Substitutions in a nanobody against a Bacteroidota metallophosphoesterase

The site on this Bacteroidota metallophosphoesterase posed a problem of mixed chemistry. Aliphatic and aromatic side chains lay beside acidic residues, lysines and exposed strand backbone, so a binder had to cover greasy surface while finding partners for the polar groups around it.

Target sequence: MIEKFLATEYKKRTYEFILTPGGFLTFDFPNNLQYDLDIAKAEKQSVSSLQKEANSGIASFFNNLNPTTFKRLKETADYFTIGIDGFNPTNYQLIELVAVYDLKKGKVISWTGKFYPTEGQKKDLIKINDLDTHFIELNNQRIVILGCHDLNVFSPRGQATANPHGWKKQLADRFKTQCKKFKPEIILQHPHTTDTPNIWNLAWRTVEKEMPNVKHFASGIKYYNRNGVRGDIDKVLEKTKRET

Starting nanobody sequence: QVQLVESGGGSVQAGGSLRLSCAASGYTPSILLMGWFRQAPGKEREGVAALYVISGKAYYADSVKGRFTVSLDNAKNTVYLQMNSLKPEDTALYYCAASRSSSLPLFDPDNYDYWGQGTQVTVSA

Structure prediction before any mutation:
Amino acid sequence: MIEKFLATEYKKRTYEFILTPGGFLTFDFPNNLQYDLDIAKAEKQSVSSLQKEANSGIASFFNNLNPTTFKRLKETADYFTIGIDGFNPTNYQLIELVAVYDLKKGKVISWTGKFYPTEGQKKDLIKINDLDTHFIELNNQRIVILGCHDLNVFSPRGQATANPHGWKKQLADRFKTQCKKFKPEIILQHPHTTDTPNIWNLAWRTVEKEMPNVKHFASGIKYYNRNGVRGDIDKVLEKTKRET
Amino acid sequence: QVQLVESGGGSVQAGGSLRLSCAASGYTPSILLMGWFRQAPGKEREGVAALYVISGKAYYADSVKGRFTVSLDNAKNTVYLQMNSLKPEDTALYYCAASRSSSLPLFDPDNYDYWGQGTQVTVSA
């Protein structure tokens, strides 16, 4: 039952994912990164240190999981894609990571994260600047993994700015160029909450038009609040799902 | 599946140059990250250079920056490591590696799915 809440539709396929929302797990920045981390100067070493802390959080999650539930999870899917957020408790700095967990190997096999910040996050988000980290091949399927607002890269509204030479336009163009080279078949999105379905539908229609190899879109829209209440996310997911 | 075949190793005097090649065969769309590693006797295997296949962006260990250059010939599915200004401490067995994922950290050997047999580079004083 619970194993299906984030699953995409895998009609007549052997390949299976379970997706979480963004922020499914959280961690605090380790002490050595709380006071002097300059986002403009954040190095790959700093991102790697945050990934290590996130990985410890994922390990703790599975170590504390009921063994019967964990066994059922491994029987249901090959991969678990996990949204995990790091917060600096001393300021507003954050990182929004997505881990690909191989359920058979019992470990994370790939890391990426949000690269396309909201307006309010421009100076606080530690972005995943290596856009290549969004691409992975699993079970001979070419997969793009997106963070929360990364789908908006494809929205006509997100590209239609008054500044065609602005950094967001350039970032979006670089990512779209890399996607066209990669020729993805599956896109997995990890939003924290339900955005308006119309904005997502515009982005997905652009993907469908410009990337004809994409046959499946899936979104881990579900976000657990502190009471564990799930919204009506399955209806939104069905409304916006694309099918081949 | 993917097979990696290295060539171009050998002996050279300090200050000299060598070019290593790594030919990849199999279905190339499955390779997203190429890396060069080296292992000197009695030492741990260490990353030297890495290249993202889709973007072409390259990264280097601090010890080789400015001296080594990694490049990709997509037409030949071949990755090169141009090694200039070689030093005796560059003496090692050099490995080509490849991954179906482009995940950080780039110099963690556990991020690579496929490995070549290695080619020896010896730099005399």

All structures and outcomes here came from computational prediction, not from an assay. Residues are numbered sequentially along each chain, without an antibody numbering scheme. Each step made substitutions in the best binder so far, the incumbent, and was compared with it.

At the start, the binder's CDR1 touched target Phe135, Ile136, Glu137 and Phe182. CDR2 met target Asp130 and Asp132 and reached Phe135 and Phe182, while CDR3 ran past target Ser110, Trp111 and Ile136.

Modeling suggested that, with p.Ser102Gly and p.Leu104Asn in the first step, the binder gained affinity. Binder Ser102 had rested against target Asp132, whereas glycine formed a main-chain hydrogen bond with target Phe135, perhaps because having no side chain let the loop approach the strand. Binder position 104 traded a backbone bond to target Gln51 for a hydrogen bond to Lys44. Neither substitution could be credited alone, and both were carried forward.

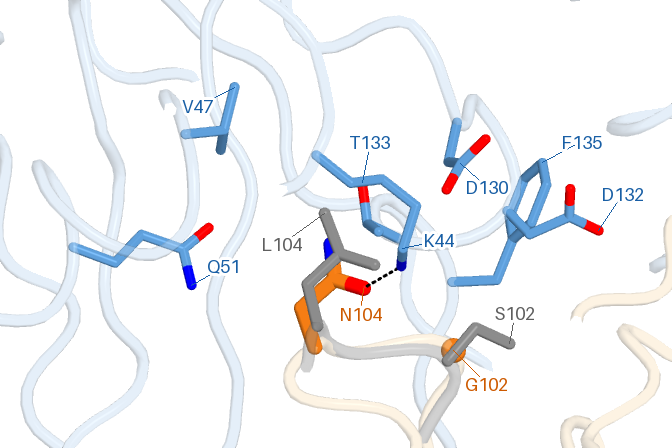
The site of p.Ser102Gly and p.Leu104Asn with target Lys44, Gln51, Asp132 and Phe135, showing old side chains in gray, new ones in orange and target residues in blue. In every panel, a dashed line is a polar contact in that particular model; the description keeps to bonds found in a majority of the models.

The p.Ile54Asn and p.Ser103Tyr variant was predicted to bind far less tightly than the incumbent. Binder Ile54 had lain against target Gln178, Lys181 and Phe182. Asparagine hydrogen-bonded to the first two but left the phenylalanine, a plausible cost of making this position polar. Binder Tyr103 spread over target Ile109, Ile136 and Leu138 but gave up the serine's bond to the Trp111 backbone.

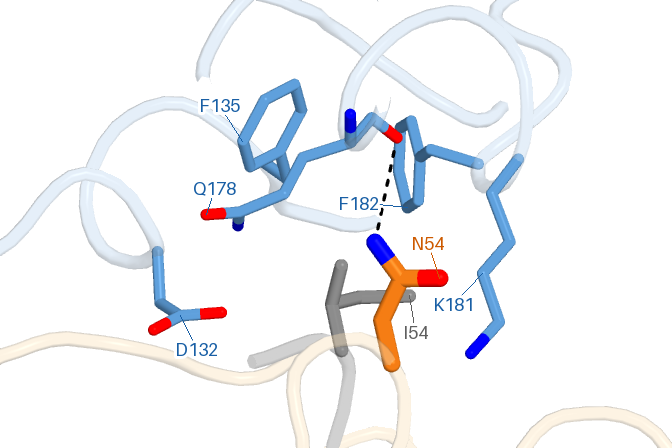
The p.Ile54Asn substitution beside target Gln178, Lys181 and Phe182.

The variant with p.Ile54Leu and p.Asn111Tyr was a stronger predicted binder and became the incumbent. Leucine kept the isoleucine's contacts, added target Phe135 and made backbone hydrogen bonds to Asp132 and Lys181. Binder Asn111 had had no lasting partner, but tyrosine lay against target Ile109 and Trp111 and hydrogen-bonded to the latter. Both substitutions covered more nonpolar surface, so either may have driven the gain.

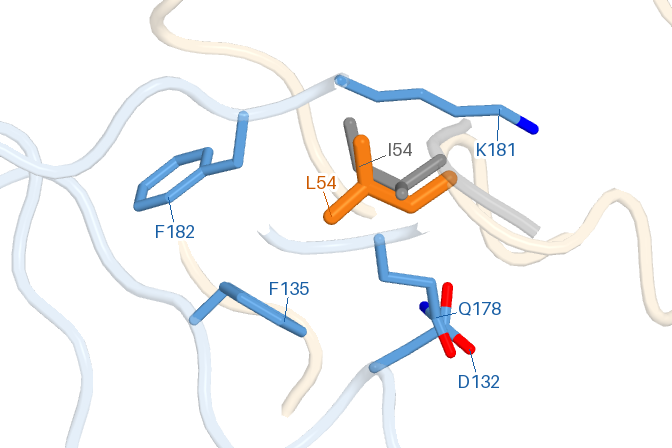
The p.Ile54Leu substitution among target Asp132, Phe135, Gln178, Lys181 and Phe182.

For p.Gly56Asp with p.Asn104Leu, computed affinity was about level with the incumbent, which stayed. Binder position 56 made no persistent contact with either residue. Asn104 had engaged target Lys44, Ser48 and Gln51, while leucine settled among Val47, Gln51, Trp111, Thr112, Ile128 and Thr133 and paired its backbone with that of Trp111. The added burial may only have offset the lost polar contacts.

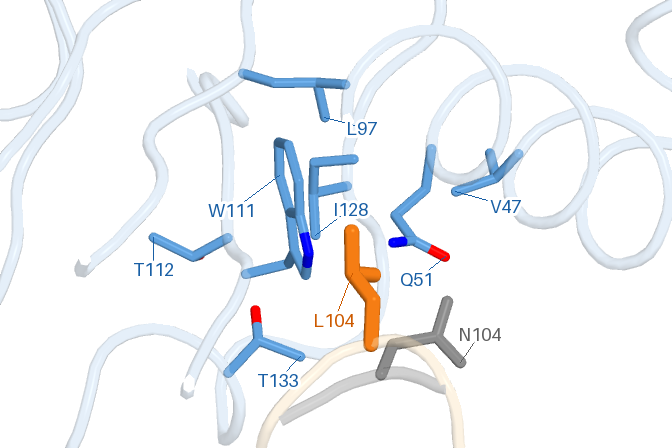
The p.Asn104Leu substitution near target Val47, Gln51, Trp111, Ile128 and Thr133.

Upon p.Ser55Gly and p.Leu106His, the modeled binder lost affinity. Glycine kept the backbone bond to target Asp132 but lacked the serine hydroxyl that had also bonded to it. Histidine only grazed target Lys44, which binder Leu106 had leaned on. The salt bridge from binder Lys57 to target Asp130 went too, suggesting a looser hold on the acidic patch.

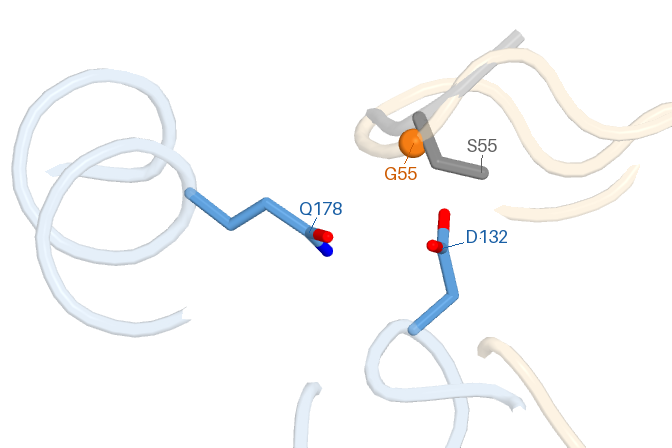
The p.Ser55Gly substitution beside target Asp132 and Gln178.

With p.Leu54Thr and p.Ser55His, predicted binding was far weaker, and the model could not place the binder reliably. There were thus no new contacts to interpret. Threonine offered less nonpolar surface for target Phe135 and Phe182, and histidine was much bulkier than the serine beside target Asp132, but these remained possible causes only.

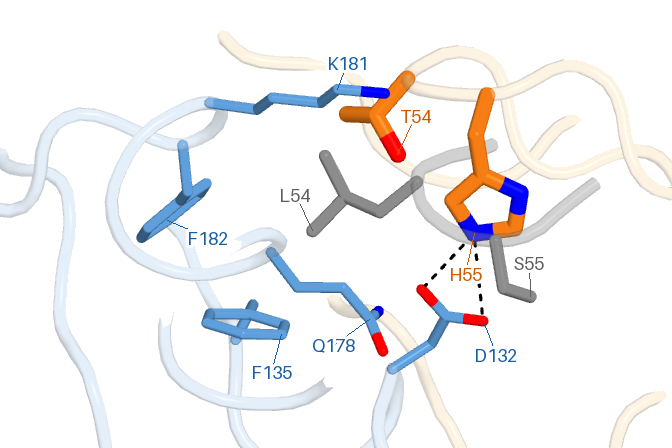
The site of p.Leu54Thr and p.Ser55His with target Asp132, Phe135 and Phe182.

The p.Arg100Tyr and p.Leu106Ala variant was a weaker binder in the prediction. Tyrosine removed a positive charge near target Lys105, kept the main-chain bond to Glu137 and lay against that residue, all seemingly favorable. However, binder Ala106 no longer reached target Lys44, and binder Tyr52 and Leu54 lost contacts with target Asp130 and Asp132, respectively. Those losses may have outweighed any relief of repulsion.

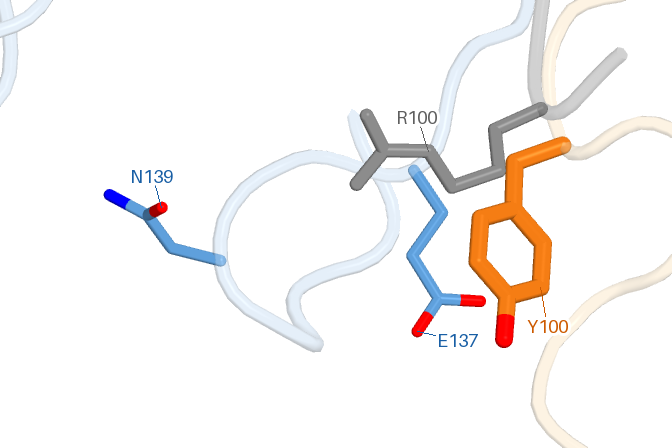
The p.Arg100Tyr substitution next to target Glu137 and Asn139.

The next step, p.Tyr52Glu with p.Asn104Tyr, brought a large decline in computed affinity. Binder Tyr52 had covered target Asp130 and Asp132, where a glutamate would probably be repelled, and Glu52 held no stable contact. The binder adopted a different pose, with its Tyr104 bonded to target Asn55 and lying against Ile58, Ala59, Phe62 and Tyr101. These contacts belonged to a displaced binder and did not add to the old interface.

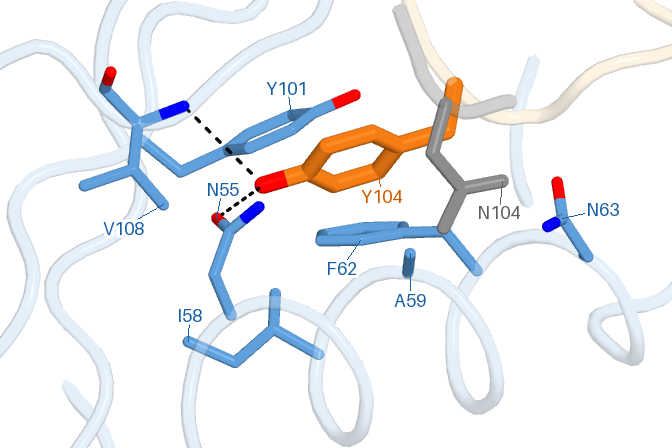
The p.Asn104Tyr substitution near target Asn55, Ile58, Phe62 and Tyr101, with the old binder laid onto the new pose.

Modeling suggested that, upon p.Asn104Leu and p.Tyr111Phe, the binder roughly retained its affinity, and the incumbent was kept. Leucine again exchanged polar contacts for the pocket around target Val47, Trp111 and Ile128. Phenylalanine lost the tyrosine's hydrogen bond but covered the target from Val108 to Trp111. The ring therefore seemed more important than the hydroxyl, although the leucine could have masked a cost.

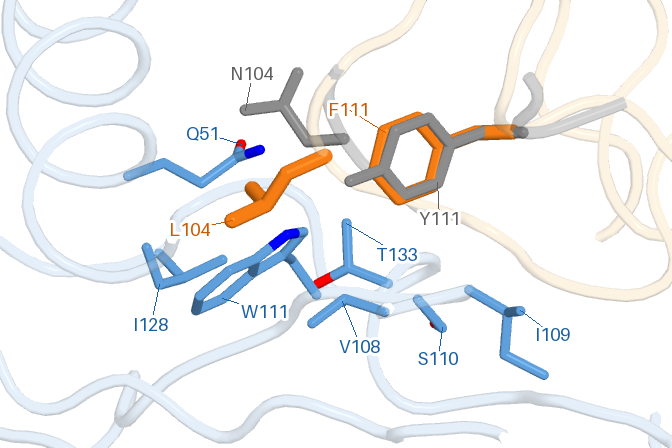
The p.Asn104Leu and p.Tyr111Phe substitutions with target Val108, Ile109, Trp111 and Ile128.

The p.Lys57Phe and p.Gly102Thr variant was expected to bind far less tightly. Phenylalanine gave up the salt bridge to target Asp130 and found nothing in its place. Binder Gly102 had made main-chain bonds with target Thr133 and Phe135, whereas threonine bonded to the backbone of Asp132 and Thr133 and lost Phe135. As with the original serine, a side chain here appeared to obstruct strand pairing.

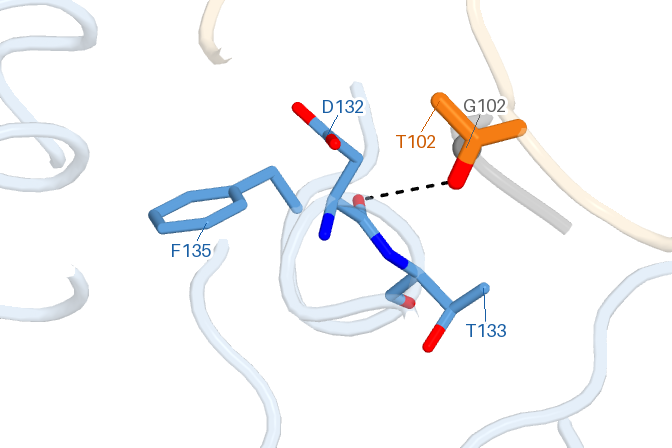
The p.Gly102Thr substitution beside target Asp132, Thr133 and Phe135.

The variant carrying p.Tyr52Trp and p.Ser101Arg was a weaker modeled binder than the incumbent. Tryptophan still covered target Asp130 and Asp132 and added Thr133, but lacked the tyrosine's bond to Lys44. Arginine stayed against target Ile136 and swapped a bond to Ser110 for one to the Ile109 backbone. Binder Tyr111 lost its hold on target Trp111, so the larger residues may have disturbed the neighboring fit.

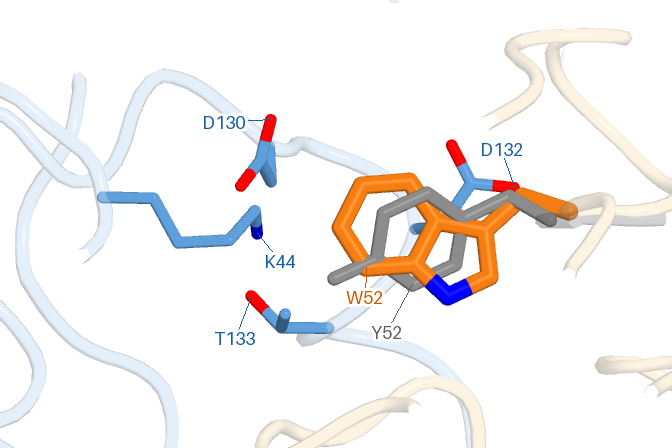
The p.Tyr52Trp substitution near target Lys44, Asp130, Asp132 and Thr133.

For p.Ser103Tyr with p.Tyr111Trp, predicted affinity declined. Binder Tyr103 reached target Gln51 and Thr133 but again forfeited the serine's bond to the Trp111 backbone. The binder's new tryptophan touched target Val108 and Ile109 while losing target Trp111. CDR2 also shed contacts with target Asp130 and Asp132, and a new salt bridge from binder Arg100 to target Glu137 evidently did not compensate.

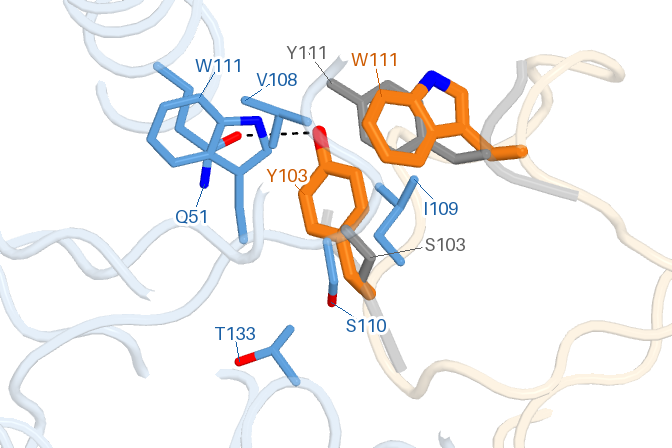
The p.Ser103Tyr and p.Tyr111Trp substitutions with target Gln51, Ile109, Ser110 and Trp111.

Upon p.Gly102Pro and p.Ser103Lys, the binder lost much of its computed affinity, and no dependable pose emerged. Proline lacks the backbone NH that glycine can offer the target strand at Thr133 and Phe135. Lysine put a long, charged chain where serine had fitted against target Ser110 and Trp111. Either could have disrupted the loop.

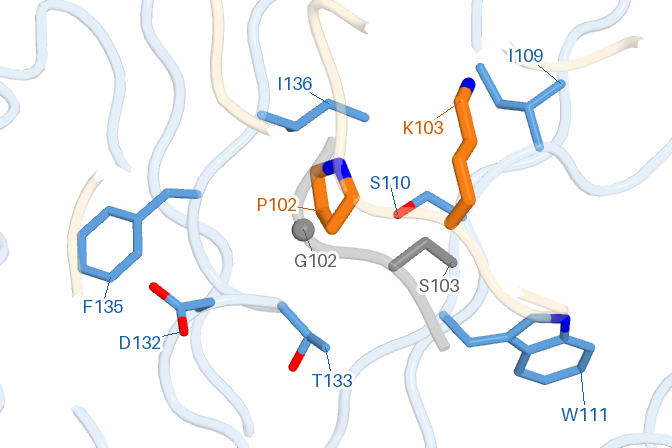
The site of p.Gly102Pro and p.Ser103Lys with target Ser110, Trp111, Thr133 and Phe135.

With p.Ser55Gln and p.Tyr111Gly, predicted binding was much weaker. Glutamine preserved the serine's hydrogen bonding to target Asp132, while glycine abandoned target Ile109 and Trp111. Binder Gly102 also lost its bond to target Thr133. The contacts pointed toward the missing aromatic ring, though its removal was not tested alone.

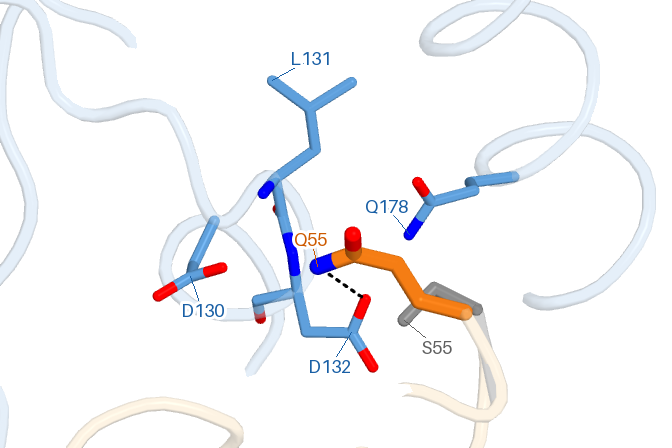
The p.Ser55Gln substitution near target Asp130, Asp132 and Gln178.

The p.Asn104Leu and p.Pro105Gly variant was a stronger predicted binder and replaced the incumbent. Leucine filled the pocket of target Val47, Gln51, Trp111, Thr112, Ile128 and Thr133, with a main-chain bond to Trp111. Binder position 105 only brushed the target before and after, and binder Tyr111 gained a bond to target Gln51. Since the leucine had brought no gain with other partners, glycine's flexibility may have let it sit with less strain, but its similar contacts left that uncertain.

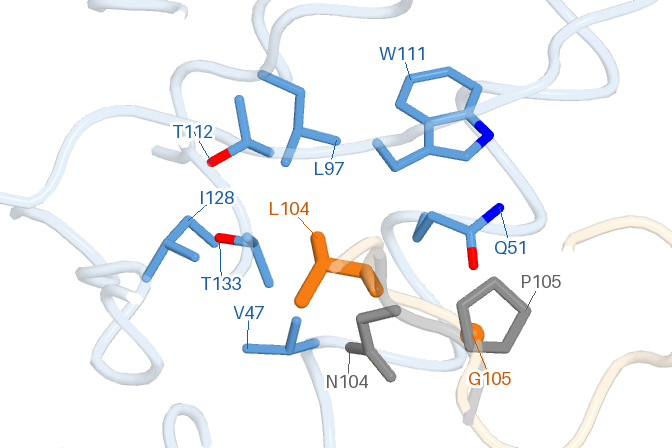
The p.Asn104Leu and p.Pro105Gly substitutions with target Val47, Gln51, Trp111 and Ile128.

For p.Tyr27Asp with p.Leu104Ala, modeled affinity fell below that of the new incumbent. Aspartate lost the tyrosine's hydrogen bond to target Asn140 and brought a negative charge near Glu137. Alanine only skimmed the pocket, losing target Val47 and Ile128 and the main-chain bond to Trp111. Repulsion and an underfilled pocket were both plausible causes.

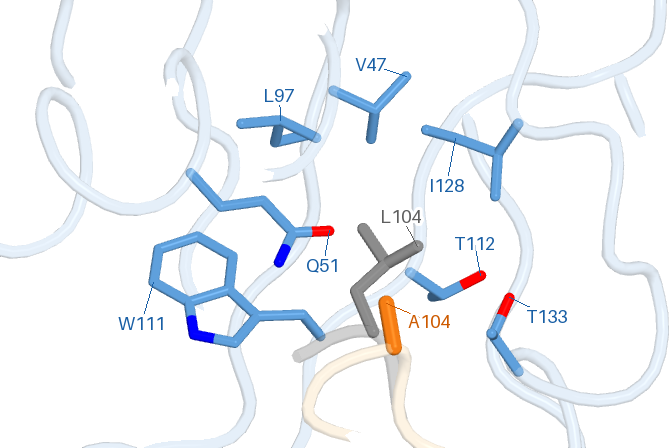
The p.Leu104Ala substitution facing target Val47, Trp111, Ile128 and Thr133.

The best design overall was the one produced by p.Asn104Leu and p.Pro105Gly. It was predicted to bind far better than the start, with a confidently modeled interface. It differed from the start by p.Ile54Leu, p.Ser102Gly, p.Pro105Gly and p.Asn111Tyr, position 104 having returned to leucine.

Final sequence: QVQLVESGGGSVQAGGSLRLSCAASGYTPSILLMGWFRQAPGKEREGVAALYVLSGKAYYADSVKGRFTVSLDNAKNTVYLQMNSLKPEDTALYYCAASRSGSLGLFDPDYYDYWGQGTQVTVSA

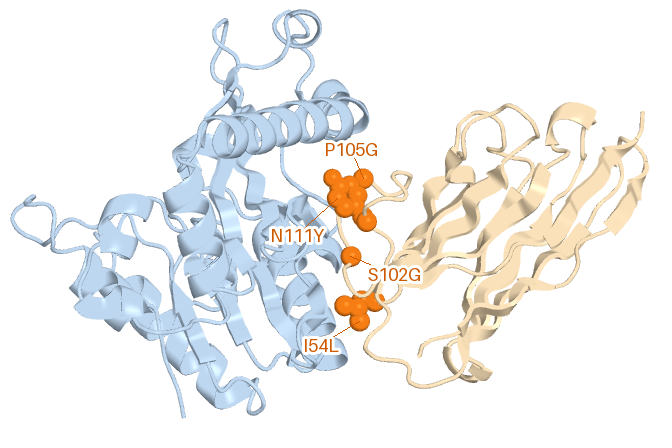
The whole final complex, with the target in pale blue, the binder in pale orange and side chains that differ from the start as orange spheres.

Although substitutions were only tested in pairs, the predictions favored a consistent pattern. Nonpolar anchors suited the binder: Leu54, with Leu32, against target Phe135 and Phe182; Leu104, followed by Gly105, in the pocket of target Val47, Trp111 and Ile128; and tyrosine, or perhaps phenylalanine, at 111 against target Ile109 and Trp111. Binder Gly102 and a small Ser103 suited hydrogen bonding to the target backbone at Phe135 and Trp111. The acidic patch of target Asp130 and Asp132 was served by binder Tyr52, Ser55, Lys57 and Tyr59. The predictions disfavored variants with acidic residues at binder positions 27 or 52, polar residues at 54, bulk at 101 to 103, no positive charge at 57, or a stripped side chain at 55, 104, 106 or 111.